Engineer: An aspartate sits between two nearby arginines in a loop of our target, the Glu S.griseus protease inhibitor from rosids. The site also takes in a helix and a strand.

The target sequence is: MADVCSDTGKSSWPELVGINGEVAAKIIVRENPKVGAGIVKEGMMVTMDFRCDRVRVWVDKYGIVKNIPHIG

The starting nanobody is: EVQLLESGGGEVQPGGSLRLSCAASGFTISSARMSWYRQAPGKQREWVSTIFSDGSTYYAESVKGRFTISRDNAKNTLYLQMSSLRAEDTAVYYCAKGPDGGWYSIRSERYVGYWGQGTLVTVKP

Co-folded model of the target and the binder:
């Protein structure tokens, strides 16, 4: 059985676009303690895998969240 | 380079107290997310508590009100003050550091970068 993400809690944070990335990451882990959240600067190379316990917080050069954070 | 060395474990009666220490080397403890985990024989390792670099703290429900995570930045040492101990607290306790790169996580073991060797706490029946 391939359990991709059954019952991981909140999985998407559209309300965090436009705020400071570090603030966003702290909110994310507070709202879903099962995940880790890390800042990724725009243009950085990342792995192409999918994880149920990871939220990448994509930020612009000013550290502002530019994409909806989500589990992946 | 990163090393974590736990101490302070031992035997204690129910209702007793112990303080665990984790001496850190290879990094500055105040800049890291630090956690305690524990593993009873034959059981999965479980999260106990986390302190973030900004000093904010989080606790598993089973230990909330009885355990306190803290650190002494001058000694580069993490602590777990345990009180009102119960038989169910018997376990090997592990100090843990988050991975390099600044990942935020409260209790996910997958976001542990480094583990100590553990120190045994036994609460007598």
């Amino acid at each position: 059985m391939a359990d991709v993400c059954s019952d991981t809690g909140k999985s998407s944070w559209p309300e965090l676009v436009g705020i400071n990335g570090e603030v966003a990451a702290k909110i994310i882990v507070r709202e879903n303690p099962k995940v880790g959240a890390g800042i990724v600067k725009e243009g950085m190379m990342v792995t192409m895998d999918f994880r149920c316990d990871r939220v990448r917080v994509w930020v612009d050069k000013y550290g502002i969240v530019k994409n909806i954070p989500h589990i992946g | 380079e990163v090393q974590l060395l736990e101490s302070g474990g031992g035997e204690v009666q129910p209702g007793g107290s112990l303080r665990l220490s984790c001496a850190a080397s290879g990094f500055t403890i105040s800049s890291a997310r630090m956690s305690w985990y524990r593993q009873a024989p034959g059981k999965q390792r479980e999260w106990v508590s986390t302190i973030f670099s900004d000093g904010s703290t989080y606790y598993a429900e089973s230990v909330k009100g009885r355990f306190t995570i803290s650190r002494d930045n001058a000694k580069n040492t993490l602590y777990l003050q345990m009180s009102s101990l119960r038989a169910e607290d018997t376990a090997v306790y592990y100090c843990a550091k988050g991975p390099d790169g600044g990942w935020y996580s409260i209790r996910s073991e997958r976001y542990v970068g480094y583990w100590g060797q553990g120190t045994l706490v036994t609460v007598k029946p």

Analyst: Structures and the direction of each binding change are computed predictions, unconfirmed by measurement. Each variant is compared with the parent, the best design up to that point.

Engineer: Binder Ser108, in CDR3, grazes that aspartate, target Asp53. What about Ser108 to Tyr?

Analyst: The variant is expected to be a weaker binder. It has no reliable pose, though a bulky ring may crowd this spot.

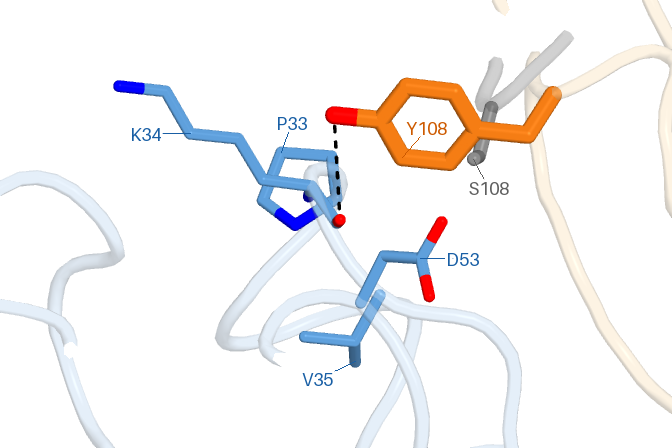
Ser108 to Tyr, with the old side chain gray, the new one orange, and target Pro33, Lys34, Val35 and Asp53 blue. Dashes in these pictures mark polar contacts in a single prediction; the text goes by what most predictions agree on, which may be fewer bonds.

Engineer: And Gly102 to Val? This CDR3 glycine just brushes target Ala37.

Analyst: A weaker binder is expected. Its placement is uncertain, but valine may restrict a backbone shape that glycine allows.

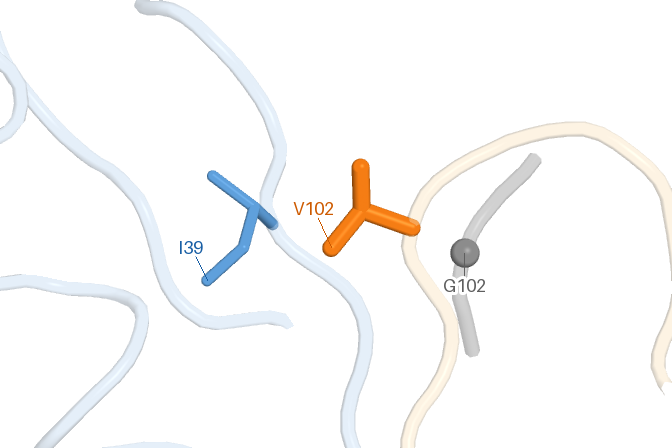
Gly102 to Val, near target Ile39.

Engineer: Binder Arg33, in CDR1, has no steady target contact. How does Arg33 to Asp fare?

Analyst: It is expected to be a stronger binder and becomes the parent. The aspartate makes no steady contact either, but binder Gly102 gains a backbone hydrogen bond with target Ile39. The benefit seems indirect, perhaps from reducing positive charge near a site rich in arginine and lysine.

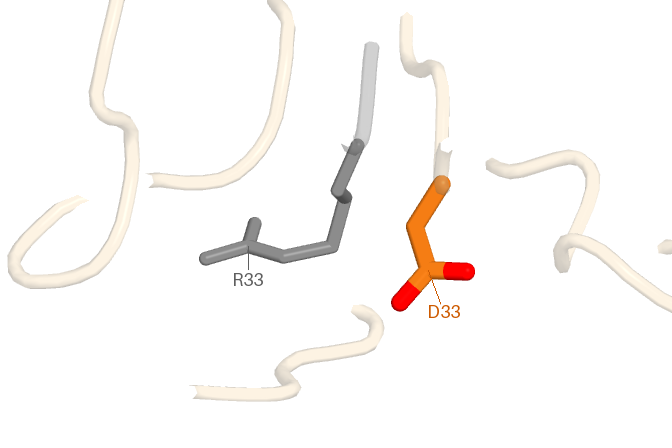
Arg33 to Asp, with no target residue close enough to draw.

Engineer: Binder Tyr111 lies against target Gly36 and Asp53, hydrogen bonding to the latter's backbone. What does Tyr111 to Thr do?

Analyst: That variant is expected to be a much weaker binder. No dependable pose emerges, and threonine is probably too short to supply the same packing and bond.

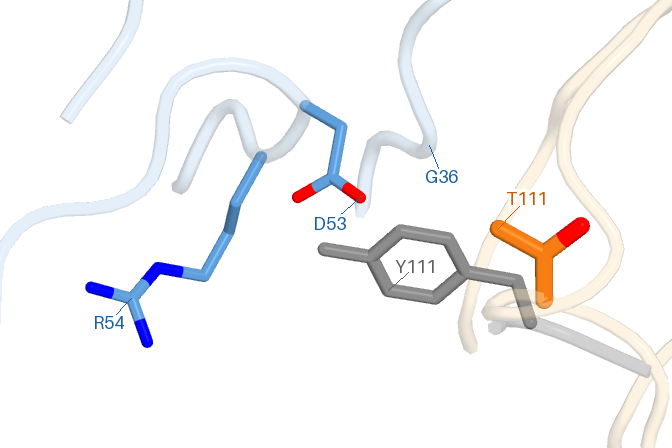
Tyr111 to Thr, overlaid on the parent's pose, with target Gly36, Asp53 and Arg54.

Engineer: Consider Ile106 to Pro, where the CDR3 isoleucine touches target Val29, Arg30 and Pro33.

Analyst: Expect a much weaker binder. The contacts are unresolved, but proline may distort the loop while giving up nonpolar reach.

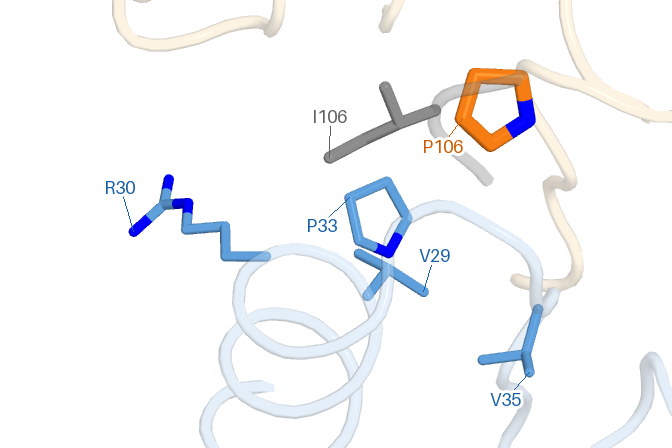
Ile106 to Pro, overlaid on the parent's pose, with target Val29, Arg30, Pro33 and Val35.

Engineer: What about Ile106 to Leu, against that same patch?

Analyst: It too is expected to be a much weaker binder, and it cannot be placed confidently. Leucine matches isoleucine in size and greasiness, so the position of the branch probably matters.

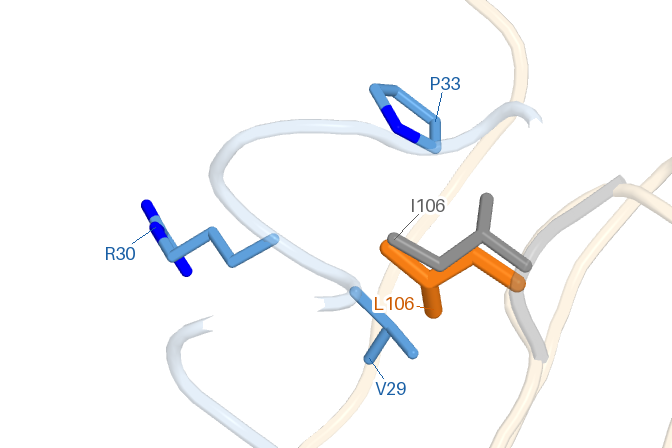
Ile106 to Leu, beside target Val29, Arg30 and Pro33.

Engineer: Binder Arg107 rests on target Pro33. How does Arg107 to Trp compare?

Analyst: A much weaker binder is expected, with no settled pose. Aromatic rings often stack well on proline, but a rigid indole may not fit where the flexible arginine does.

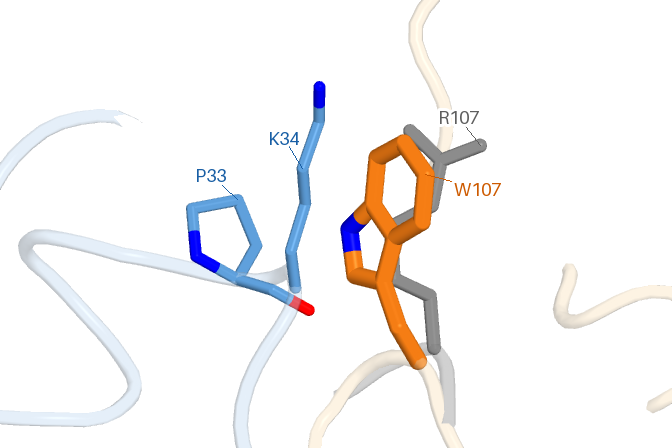
Arg107 to Trp, beside target Pro33 and Lys34.

Engineer: Back at the patch of target Val29, Arg30 and Pro33, what follows from Ile106 to Phe?

Analyst: The variant is expected to be a weaker binder, though the drop is smaller than with proline or leucine. Its geometry is uncertain, but the ring may be a poor match for the patch.

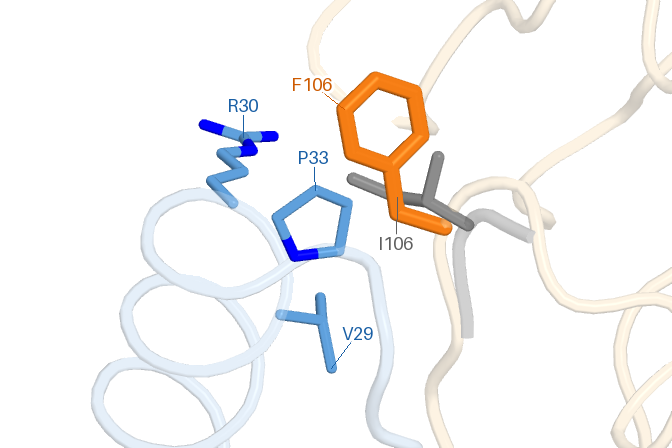
Ile106 to Phe, beside target Val29, Arg30 and Pro33.

Engineer: Binder Tyr104 meets Ala25, Lys26 and Val29 on the target helix, and its backbone hydrogen bonds to that of target Ala37. What about Tyr104 to Ile?

Analyst: This is expected to be a stronger binder, so Ile104 joins Asp33 in the parent. Isoleucine keeps those contacts, and binder Trp103 gains packing with target Val55 and Arg56. Binder Gly102 loses its bond to target Ile39, while binder Arg107 leaves target Pro33 and nears the like-charged target Lys34. A smaller nonpolar side chain may let the neighboring tryptophan settle more fully.

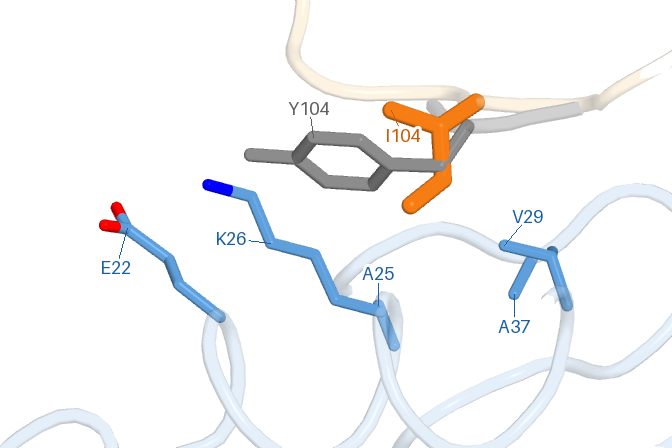
Tyr104 to Ile, with target Glu22, Ala25, Lys26, Val29 and Ala37.

Engineer: Binder Arg110 lies against target Arg51, positive beside positive. What happens with Arg110 to Asp?

Analyst: It is expected to be a much weaker binder and lacks a trustworthy pose. Aspartate loses the long side chain and may be repelled by target Asp53, which forms a salt bridge with binder Arg110 in the starting design.

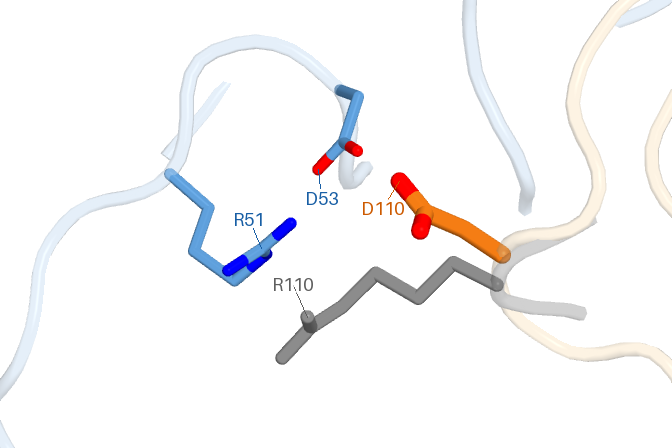
Arg110 to Asp, overlaid on the parent's pose, with target Arg51 and Asp53.

Engineer: And Tyr111 to Glu? The tyrosine still covers target Gly36 and bonds to the backbone of target Asp53.

Analyst: A much weaker binder is expected here. New contacts cannot be assigned, but losing the ring and bringing negative charge toward target Asp53 could both hurt.

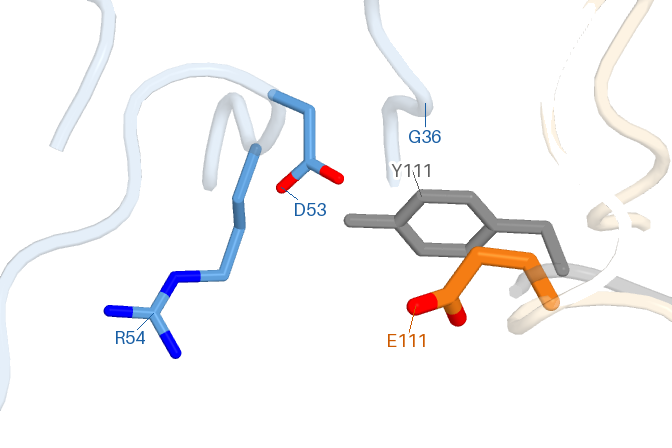
Tyr111 to Glu, overlaid on the parent's pose, with target Gly36, Asp53 and Arg54.

Engineer: In this parent, binder Ile106 contacts only target Pro33. How does Ile106 to Leu fare now?

Analyst: It is expected to be a weaker binder, by less than before. Leucine keeps the proline contact, and binder Arg107 is no longer near target Lys34. Those contacts do not explain the loss.

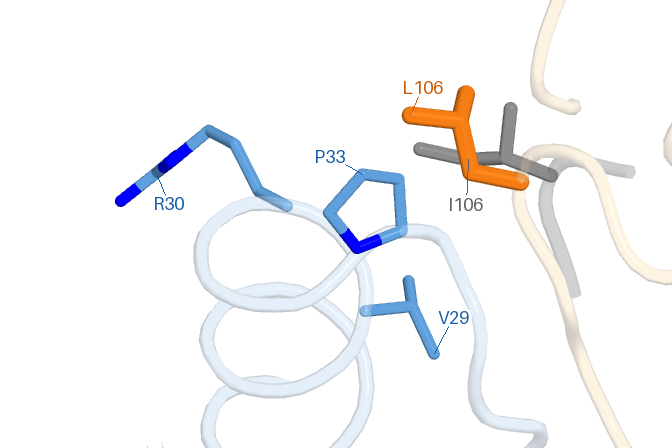
Ile106 to Leu, with target Val29, Arg30 and Pro33.

Engineer: Binder Asp54, in CDR2, currently forms a salt bridge with target Arg30. What about Asp54 to Leu?

Analyst: The variant is expected to be a much weaker binder. Its placement is unclear, but leucine cannot form a salt bridge and probably suits this positive stretch of helix poorly.

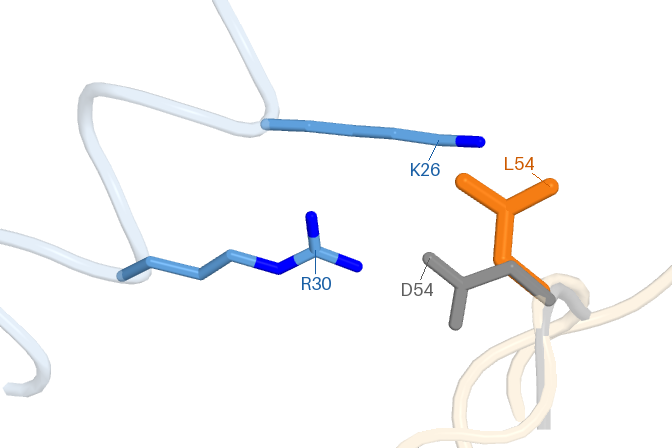
Asp54 to Leu, overlaid on the parent's pose, with target Lys26 and Arg30.

Engineer: What does Ser108 to Asn do, given the serine's faint contact with target Asp53?

Analyst: A stronger binder is expected, and the replacement is carried forward. Binder Asn108 hydrogen bonds to target Asp53 and the backbone of target Lys34. Binder Arg107 returns to target Pro33, away from the lysine's charge. The amide seems to reach partners that serine cannot, without tyrosine's bulk.

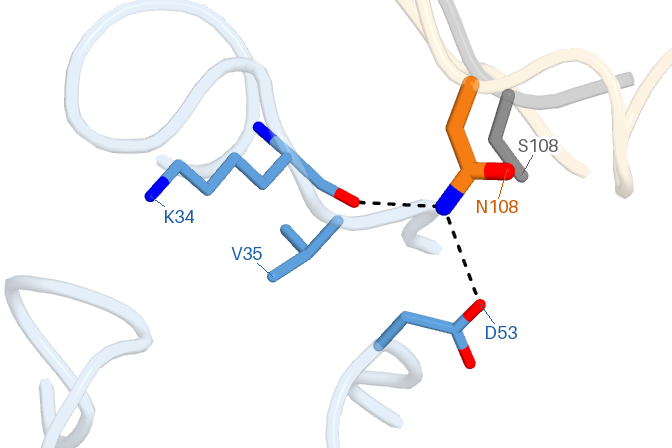
Ser108 to Asn, with target Lys34, Val35 and Asp53.

Engineer: Take Tyr111 to Gly, where the tyrosine touches target Gly36 and Asp53 and keeps its hydrogen bond.

Analyst: That is expected to be a much weaker binder, with no convincing pose. Glycine, threonine and glutamate all lack the hydroxyl-bearing ring, which likely accounts for their shared outcome.

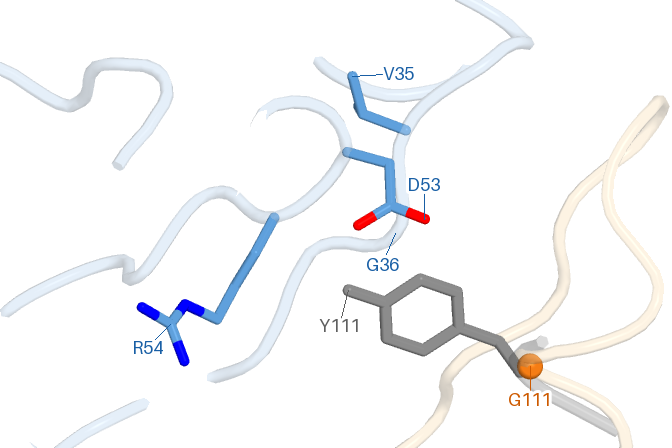
Tyr111 to Gly, overlaid on the parent's pose, with target Val35, Gly36, Asp53 and Arg54.

Engineer: Binder Ser53, in CDR2, skims target Lys26. And Ser53 to Gly?

Analyst: It is expected to be a comparable binder, so the parent keeps serine. Glycine makes no lasting target contact, suggesting that the serine's touch contributes little.

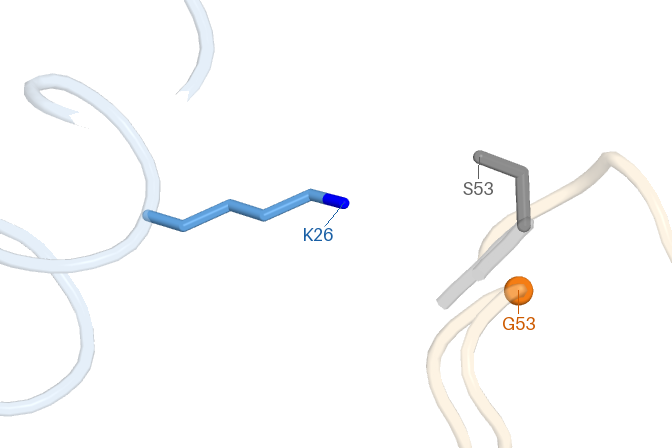
Ser53 to Gly, near target Lys26.

Engineer: Which design ranks highest overall?

Analyst: The one combining Arg33 to Asp, Tyr104 to Ile and Ser108 to Asn. It is expected to be a much stronger binder than the start, with moderate confidence in its modelled interface.

Its sequence is: EVQLLESGGGEVQPGGSLRLSCAASGFTISSADMSWYRQAPGKQREWVSTIFSDGSTYYAESVKGRFTISRDNAKNTLYLQMSSLRAEDTAVYYCAKGPDGGWISIRNERYVGYWGQGTLVTVKP

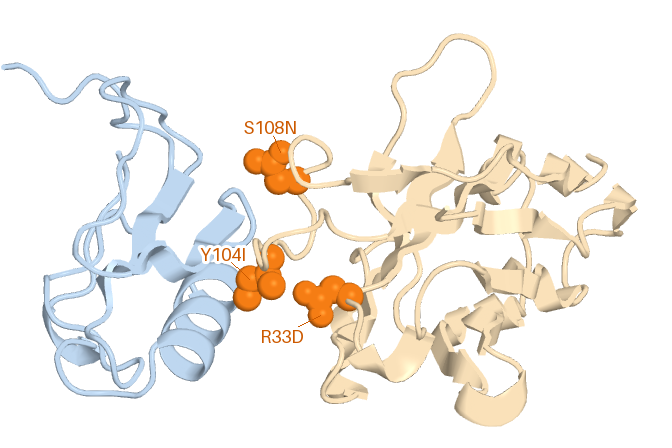
The final complex, with the target pale blue, the binder pale orange and side chains that differ from the start as orange spheres.

Engineer: What does this target want from a binder?

Analyst: The predictions favor an interface carried mainly by CDR3. Binder Trp103 spreads across the target strands, although no variant tests it. A compact nonpolar side chain at binder position 104 meets the helix while its backbone pairs with target Ala37. Binder Ile106 fits target Val29 and Pro33, and binder Arg107 lies on that proline. Around target Asp53, the favored binder residues are a small amide at 108, arginine at 110 and tyrosine at 111.

Outside CDR3, the predictions favor aspartate at binder position 54, facing target Lys26 or Arg30, and aspartate over arginine at 33. They disfavor valine at binder position 102, large rings at 107 and 108, reshaping Ile106, removing the Tyr111 ring, and reversing the charge of Arg110 merely because another arginine is near.